The target is the small ribosomal subunit protein uS10 from the TACK group of archaea. The starting nanobody sits where a helix of the target meets its β-strands, on a surface of hydrophobic side chains bordered by charged ones. Every structure and binding effect described here is a prediction made by computer, not a measurement.

Target sequence: MTEILRIELVSVNPESLEKVSRMFKEIADKMGVRVKGPIPLPTKRLRVTALRNPSGEGTNRYDKYELRIHKRIIDIPNPDERYIRSIMGITLPDDVKISIVLM

Starting nanobody sequence: QVQLQESGGGLVQAGGSLRLSCAASGRTDSISIMGWFRQAPGKEREFVAAVFRRGGRTYNADSVKGRFTISRDNAKNTVSLQMNSLKPEDTAVYYCAAWGGIYDSNPANIYWGQGTQVTVSS

Residues are numbered sequentially along each chain, not by an antibody scheme. At the start, binder I33, F37, W99 and I110 gather around target M88, while binder F52 covers target L5, I84 and L102. Binder R57 forms a salt bridge with target E3, and binder S32, Y59 and N109 hydrogen-bond to the target backbone. All substitutions below are in the binder.

With Y59N+I102A, predicted binding is weaker than at the start. Y59 in CDR2 hydrogen-bonds to the backbone of target P79 and lies against P79, D80, E81 and I84, whereas I102 in CDR3 only grazes the target. Asparagine probably cannot match the ring's reach, although the variant has no reliable pose to confirm this.

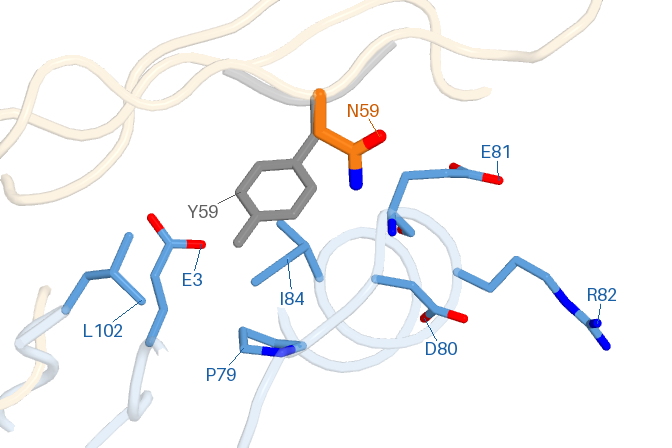
Y59N laid onto the earlier pose near target P79, D80, E81 and I84, with the old side chain gray, the new one orange and target residues blue. In every panel, a dashed line is a polar contact in that particular model; some don't hold up in repeat predictions, and the text doesn't count them.

R54I+I110V leaves predicted binding essentially unchanged, and the starting design is kept. R54 in CDR2 hardly reaches target V101, and I110 in CDR3 rests on target M88. Valine may preserve enough of that hydrophobic contact, but its placement is uncertain.

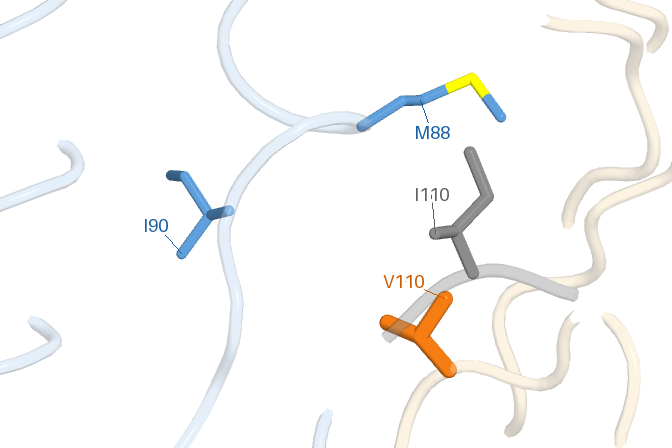
I110V beside target M88 and I90.

The design with Y103E+N109S is inferior by the score. In CDR3, Y103 brushes target K97, and N109 hydrogen-bonds to the backbone of target I90 while touching I90, T91 and L92. The substitutions trade a ring for a charge and shorten a polar side chain; without a dependable pose, their effects cannot be separated.

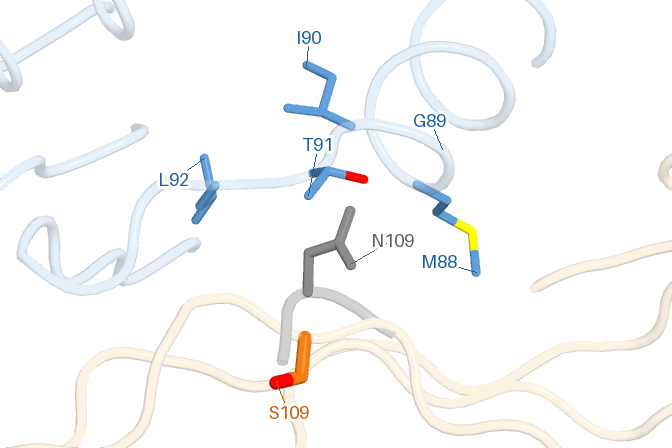
N109S laid onto the earlier pose near target I90, T91 and L92.

G100T+P107I weakens predicted binding. Binder G100 skims target residues 98 to 100, and binder P107 lies against target D94. Glycine and proline both shape a backbone, so replacing them may distort CDR3, though the resulting geometry is unresolved.

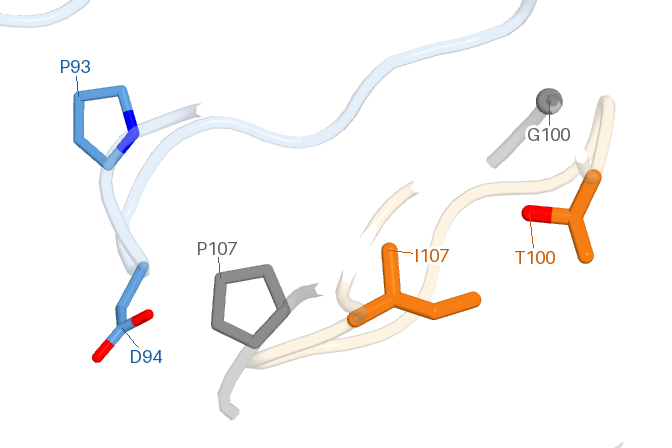
P107I and G100T, with target P93 and D94.

Predicted binding is also weaker with Y59R+I110V. Arginine might seem suited to the acidic D80 and E81 of the target, but it gives up the ring that lies against them, and no convincing pose emerges. Since I110V was tolerated alongside R54I, Y59R is the likelier cause.

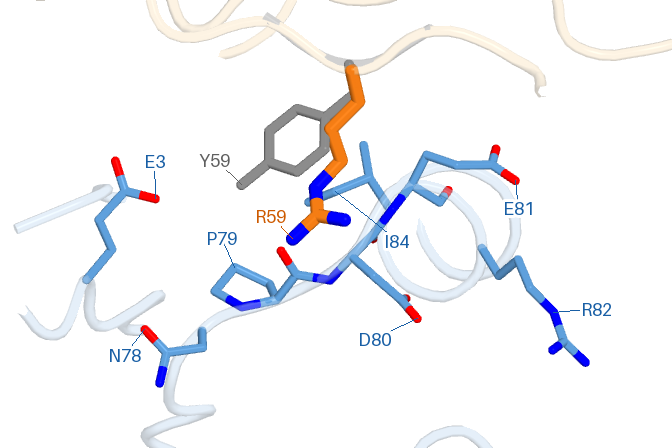
Y59R laid onto the earlier pose near target P79, D80, E81 and I84.

G100D+I110G is inferior to the starting design by the score. It puts a charge close to the target strand and removes the side chain that position 110 offers to target M88. Either could be costly, and the new contacts cannot be assigned.

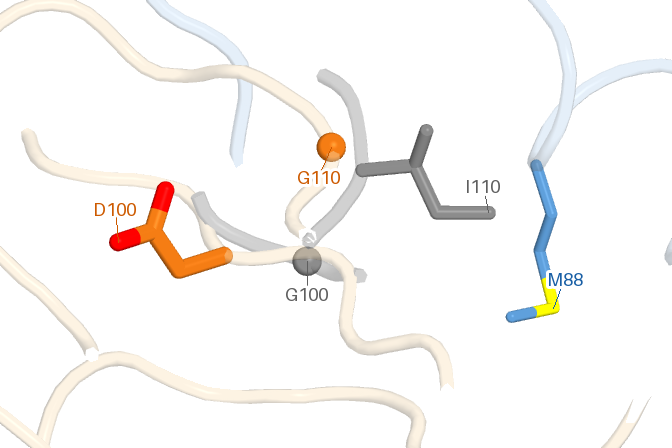
G100D and I110G, with target M88.

For A50L+W99M, predicted binding is weaker. A50 in CDR2 lightly touches target I84 and M88, while W99 in CDR3 reaches target F24, I87, M88, I98 and I100. Leucine could crowd the helix, or methionine could fit the hydrophobic patch poorly; the model is too uncertain to say.

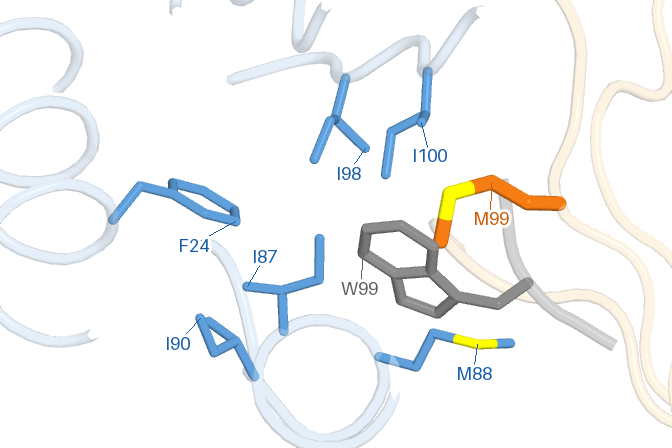
W99M among target F24, I87, M88, I98 and I100.

S32N+N109S makes no appreciable difference to predicted binding and is not carried forward. S32 in CDR1 and N109 hydrogen-bond to the backbones of target I100 and I90, respectively. Both replacements remain polar and might do similar work, though their positions are not established. The result hints that Y103E was the more costly partner in Y103E+N109S.

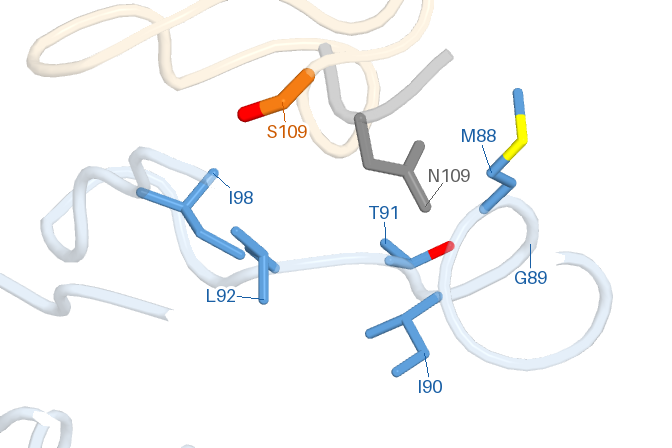
N109S near target I90, T91 and L92.

By the score, I33A+N109Y is inferior. Alanine shortens the CDR1 side chain resting on target M88, and tyrosine puts a large ring where asparagine met the backbone of target I90. Lost packing and crowding are both plausible, with no trustworthy pose to distinguish them.

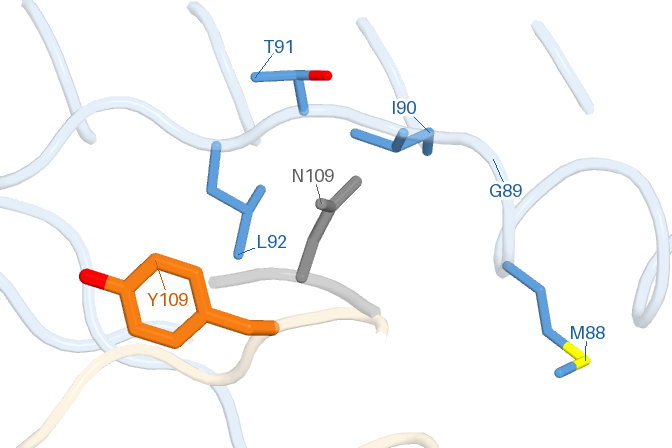
N109Y laid onto the earlier pose near target I90, T91 and L92.

S32D+I110T gives weaker predicted binding. Aspartate, unlike serine, normally cannot donate a hydrogen bond to the backbone of target I100, and threonine brings a hydroxyl toward hydrophobic target M88. These explanations rest on chemistry, because the variant is not placed reliably.

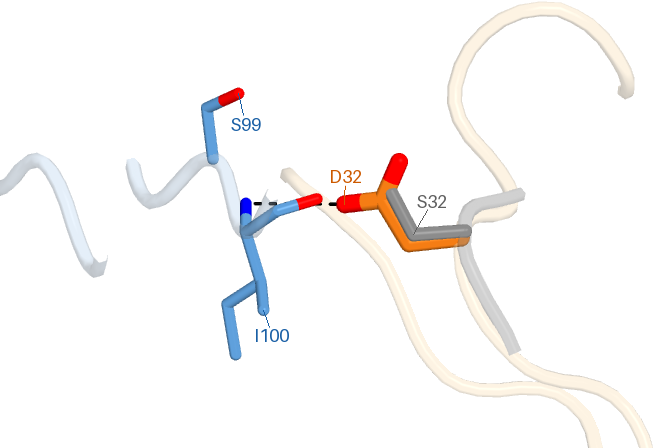
S32D beside target S99 and I100.

With W99L+A108G, predicted binding is stronger, and this becomes the best design so far. Leucine keeps only target I100 among the partners of the tryptophan, and position 108 makes no stable contact before or after. However, binder I102 now lies against target E8, V10 and S99. A smaller residue at 99, a more flexible one at 108, or both may let CDR3 settle onto the strands.

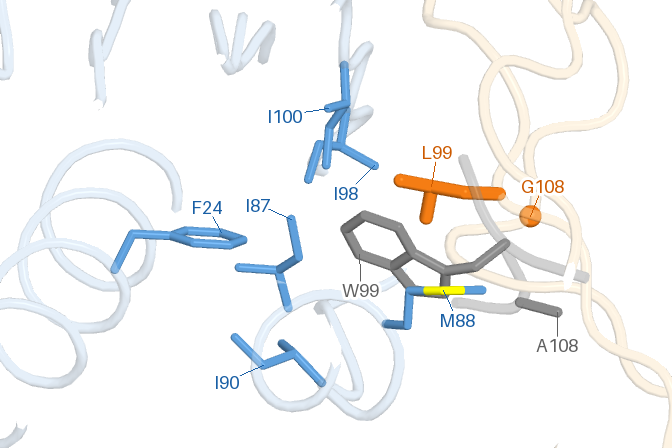
W99L and A108G, with target F24, I87, M88, I98 and I100.

Added to that design, G100E+G101A makes predicted binding much weaker. Both CDR3 glycines pass close to target I98 and S99. No credible pose is obtained, but the loop may lack room for side chains here or need backbone angles that favor glycine.

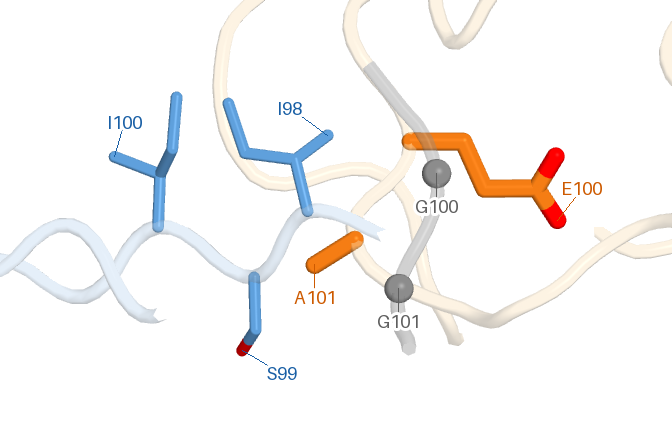
G100E and G101A near target I98, S99 and I100.

Y59H+I102L is far inferior by the score. Histidine is aromatic but lacks the hydroxyl with which tyrosine presumably reaches the backbone of target P79. Leucine moves the branch point of the side chain lying on target E8, V10 and S99. Two contact regions are thus altered together, and the resulting arrangement is unclear.

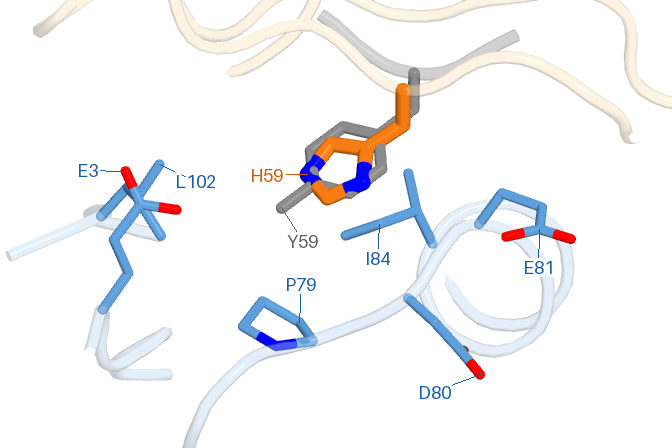
Y59H near target P79, D80, E81 and I84.

Predicted binding is much weaker with Y59K+A97F. Lysine removes the ring beside target D80, E81 and I84, while phenylalanine adds bulk at the base of CDR3, where alanine only just meets target M88. The pose is undetermined, but as with arginine, a positive charge at 59 brings no evident benefit.

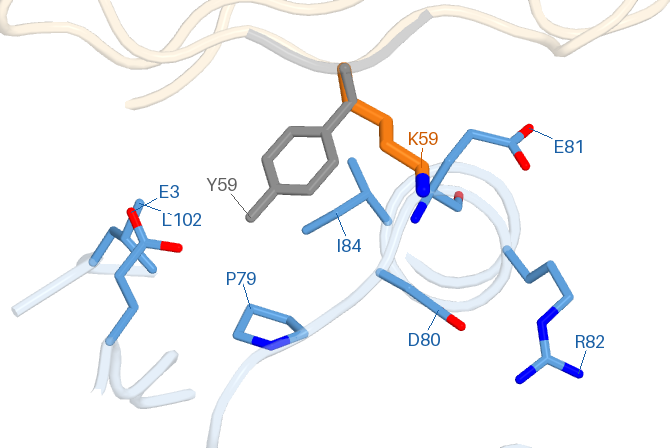
Y59K laid onto the earlier pose near target P79, D80, E81 and I84.

A97L+N109Y is inferior by the score to the best design so far. It enlarges both the alanine near target M88 and the asparagine that now touches only target L92. Each position has previously been enlarged in a design with weaker predicted binding, which suggests limited space, although no firm pose shows a clash.

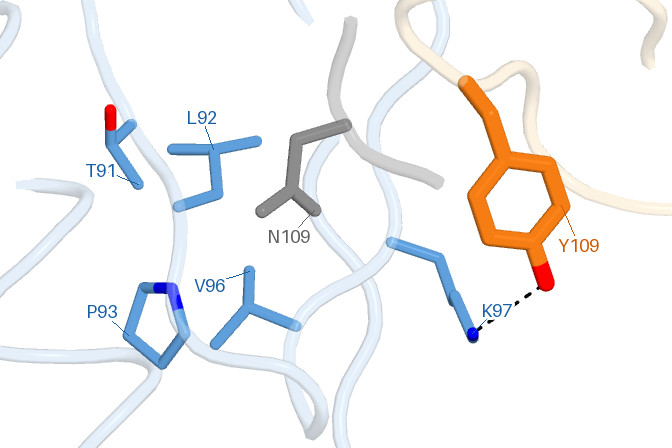
N109Y near target T91, L92 and P93.

R57Q+L99V makes predicted binding much stronger, and both substitutions are carried forward. Glutamine in CDR2 stays on target L102 but loses the salt bridge to target E3; valine, like leucine, touches target I100. Binder G101 gains a backbone-to-backbone hydrogen bond with that I100, and binder Y103 lies against target R6 and hydrogen-bonds to it. Meanwhile, binder S32 and Y59 lose their hydrogen bonds to the target backbone, and binder I102 leaves target E8. The shorter valine may draw CDR3 closer to the strands, though its effect is not isolated.

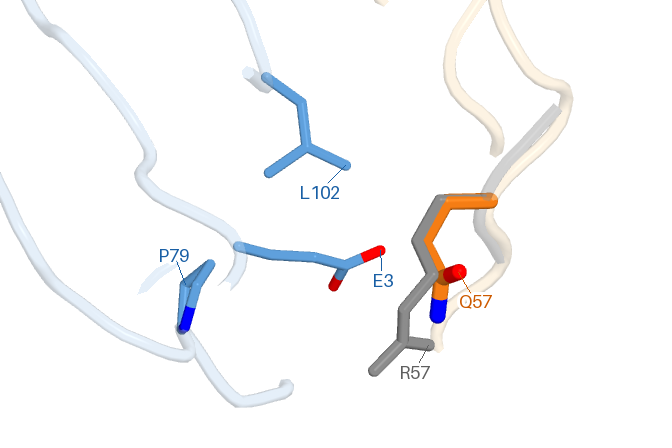
R57Q near target E3, P79 and L102.

For G55R+V99L, predicted binding is much weaker. In CDR2, where glycine made no lasting contact, arginine forms a salt bridge with target E3, touches target L102 and M103, and hydrogen-bonds to the M103 backbone. Leucine reaches target M88 as well as I100. The pose shifts, however, and binder S32 and I33 lose their packing on target I100, as does binder F37 on target G89, although S32 regains its hydrogen bond. The added contacts apparently do not compensate for a poorer overall fit.

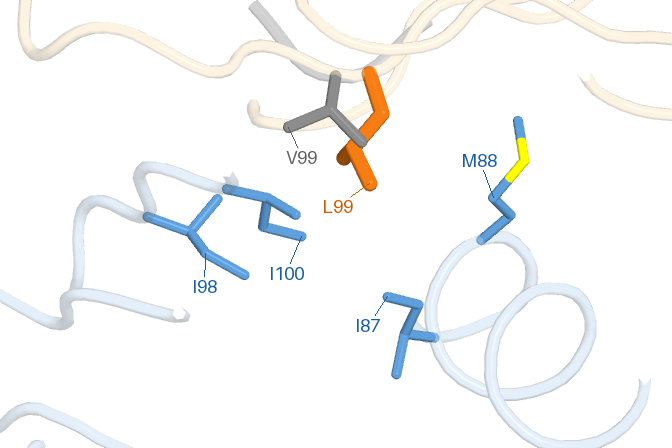
V99L among target I87, M88, I98 and I100.

V99L+G101A is likewise far inferior by the score. It enlarges both the valine on target I100 and the glycine bonded to that residue's backbone, and yields no well-defined pose. With V99L common to this design and the previous one, valine appears to fit better than leucine, though alanine may also obstruct the backbone pairing.

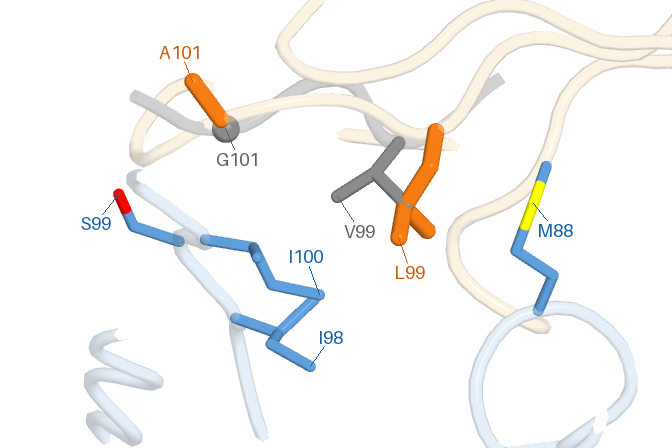
V99L and G101A near target M88, I98, S99 and I100.

With G55R+Q57R, predicted binding is stronger, making this the best design so far. R55 settles on target L102, and R57 keeps its position's contact there while restoring the salt bridge with target E3. Binder S32 and Y59 recover their hydrogen bonds, and the backbone of binder D104 bonds to target E8, while the G101 bond is lost. Arginine seems suited to a patch that offers a hydrophobic surface for its stem and an acid for its tip. This outcome also points toward V99L as the liability in G55R+V99L.

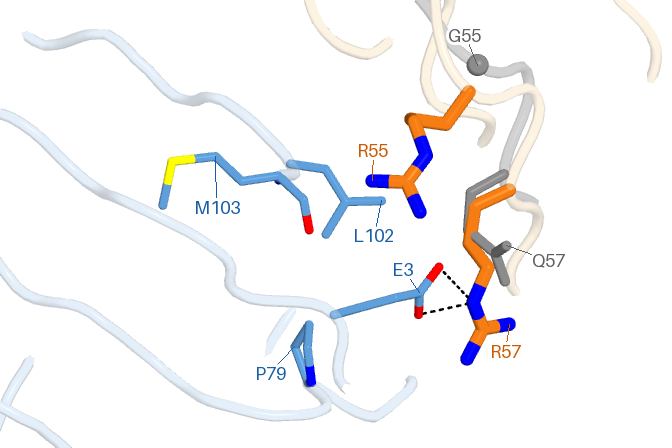
G55R and Q57R near target E3, P79, L102 and M103.

This last design is the best overall, with predicted binding much stronger than at the start. It differs from the starting nanobody by G55R+W99V+A108G.

Final nanobody sequence: QVQLQESGGGLVQAGGSLRLSCAASGRTDSISIMGWFRQAPGKEREFVAAVFRRRGRTYNADSVKGRFTISRDNAKNTVSLQMNSLKPEDTAVYYCAAVGGIYDSNPGNIYWGQGTQVTVSS

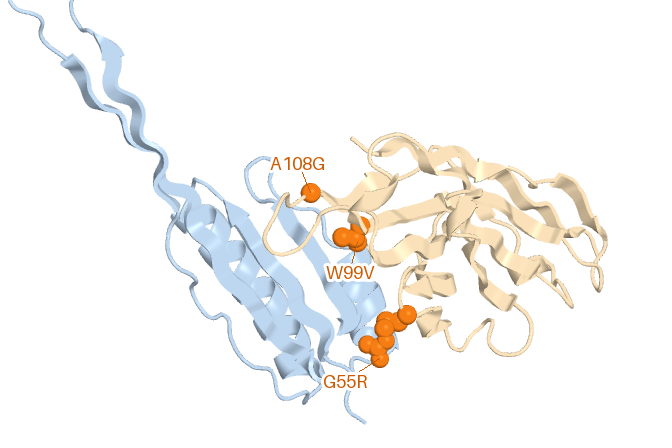
The final complex, with the target pale blue, the binder pale orange and the side chains that differ from the start as orange spheres.

For this target, the predictions favor hydrophobic cover over the helix and adjoining strands. Binder I33 and F37 meet target M88, F47 meets target E81 and R85, F52 spans target L5, I84, I100 and L102, and I110 rests on target I90 and L92. In CDR2 they favor arginines at 55 and 57 near target L102 and E3, and tyrosine at 59 against the start of the helix.

They also favor a CDR3 that lies close along the strands, with a compact valine at 99 on target I100 and glycines at 100, 101 and 108, the last pairing with the backbone of target I98. Binder Y103 contacts target R6, E8 and V101, and P107 lies on target V10 and K97. Binder D104 bonds to target E8 through its backbone, although their like charges sit close together.

The predictions argue against replacing Y59, adding side chains at 100 or 101, enlarging 50, 97 or 109, returning to leucine at 99, placing an acid at 32 or 103, and removing hydrophobic side chains at 33 or 110. Because every substitution was made as part of a pair, these preferences remain inferences.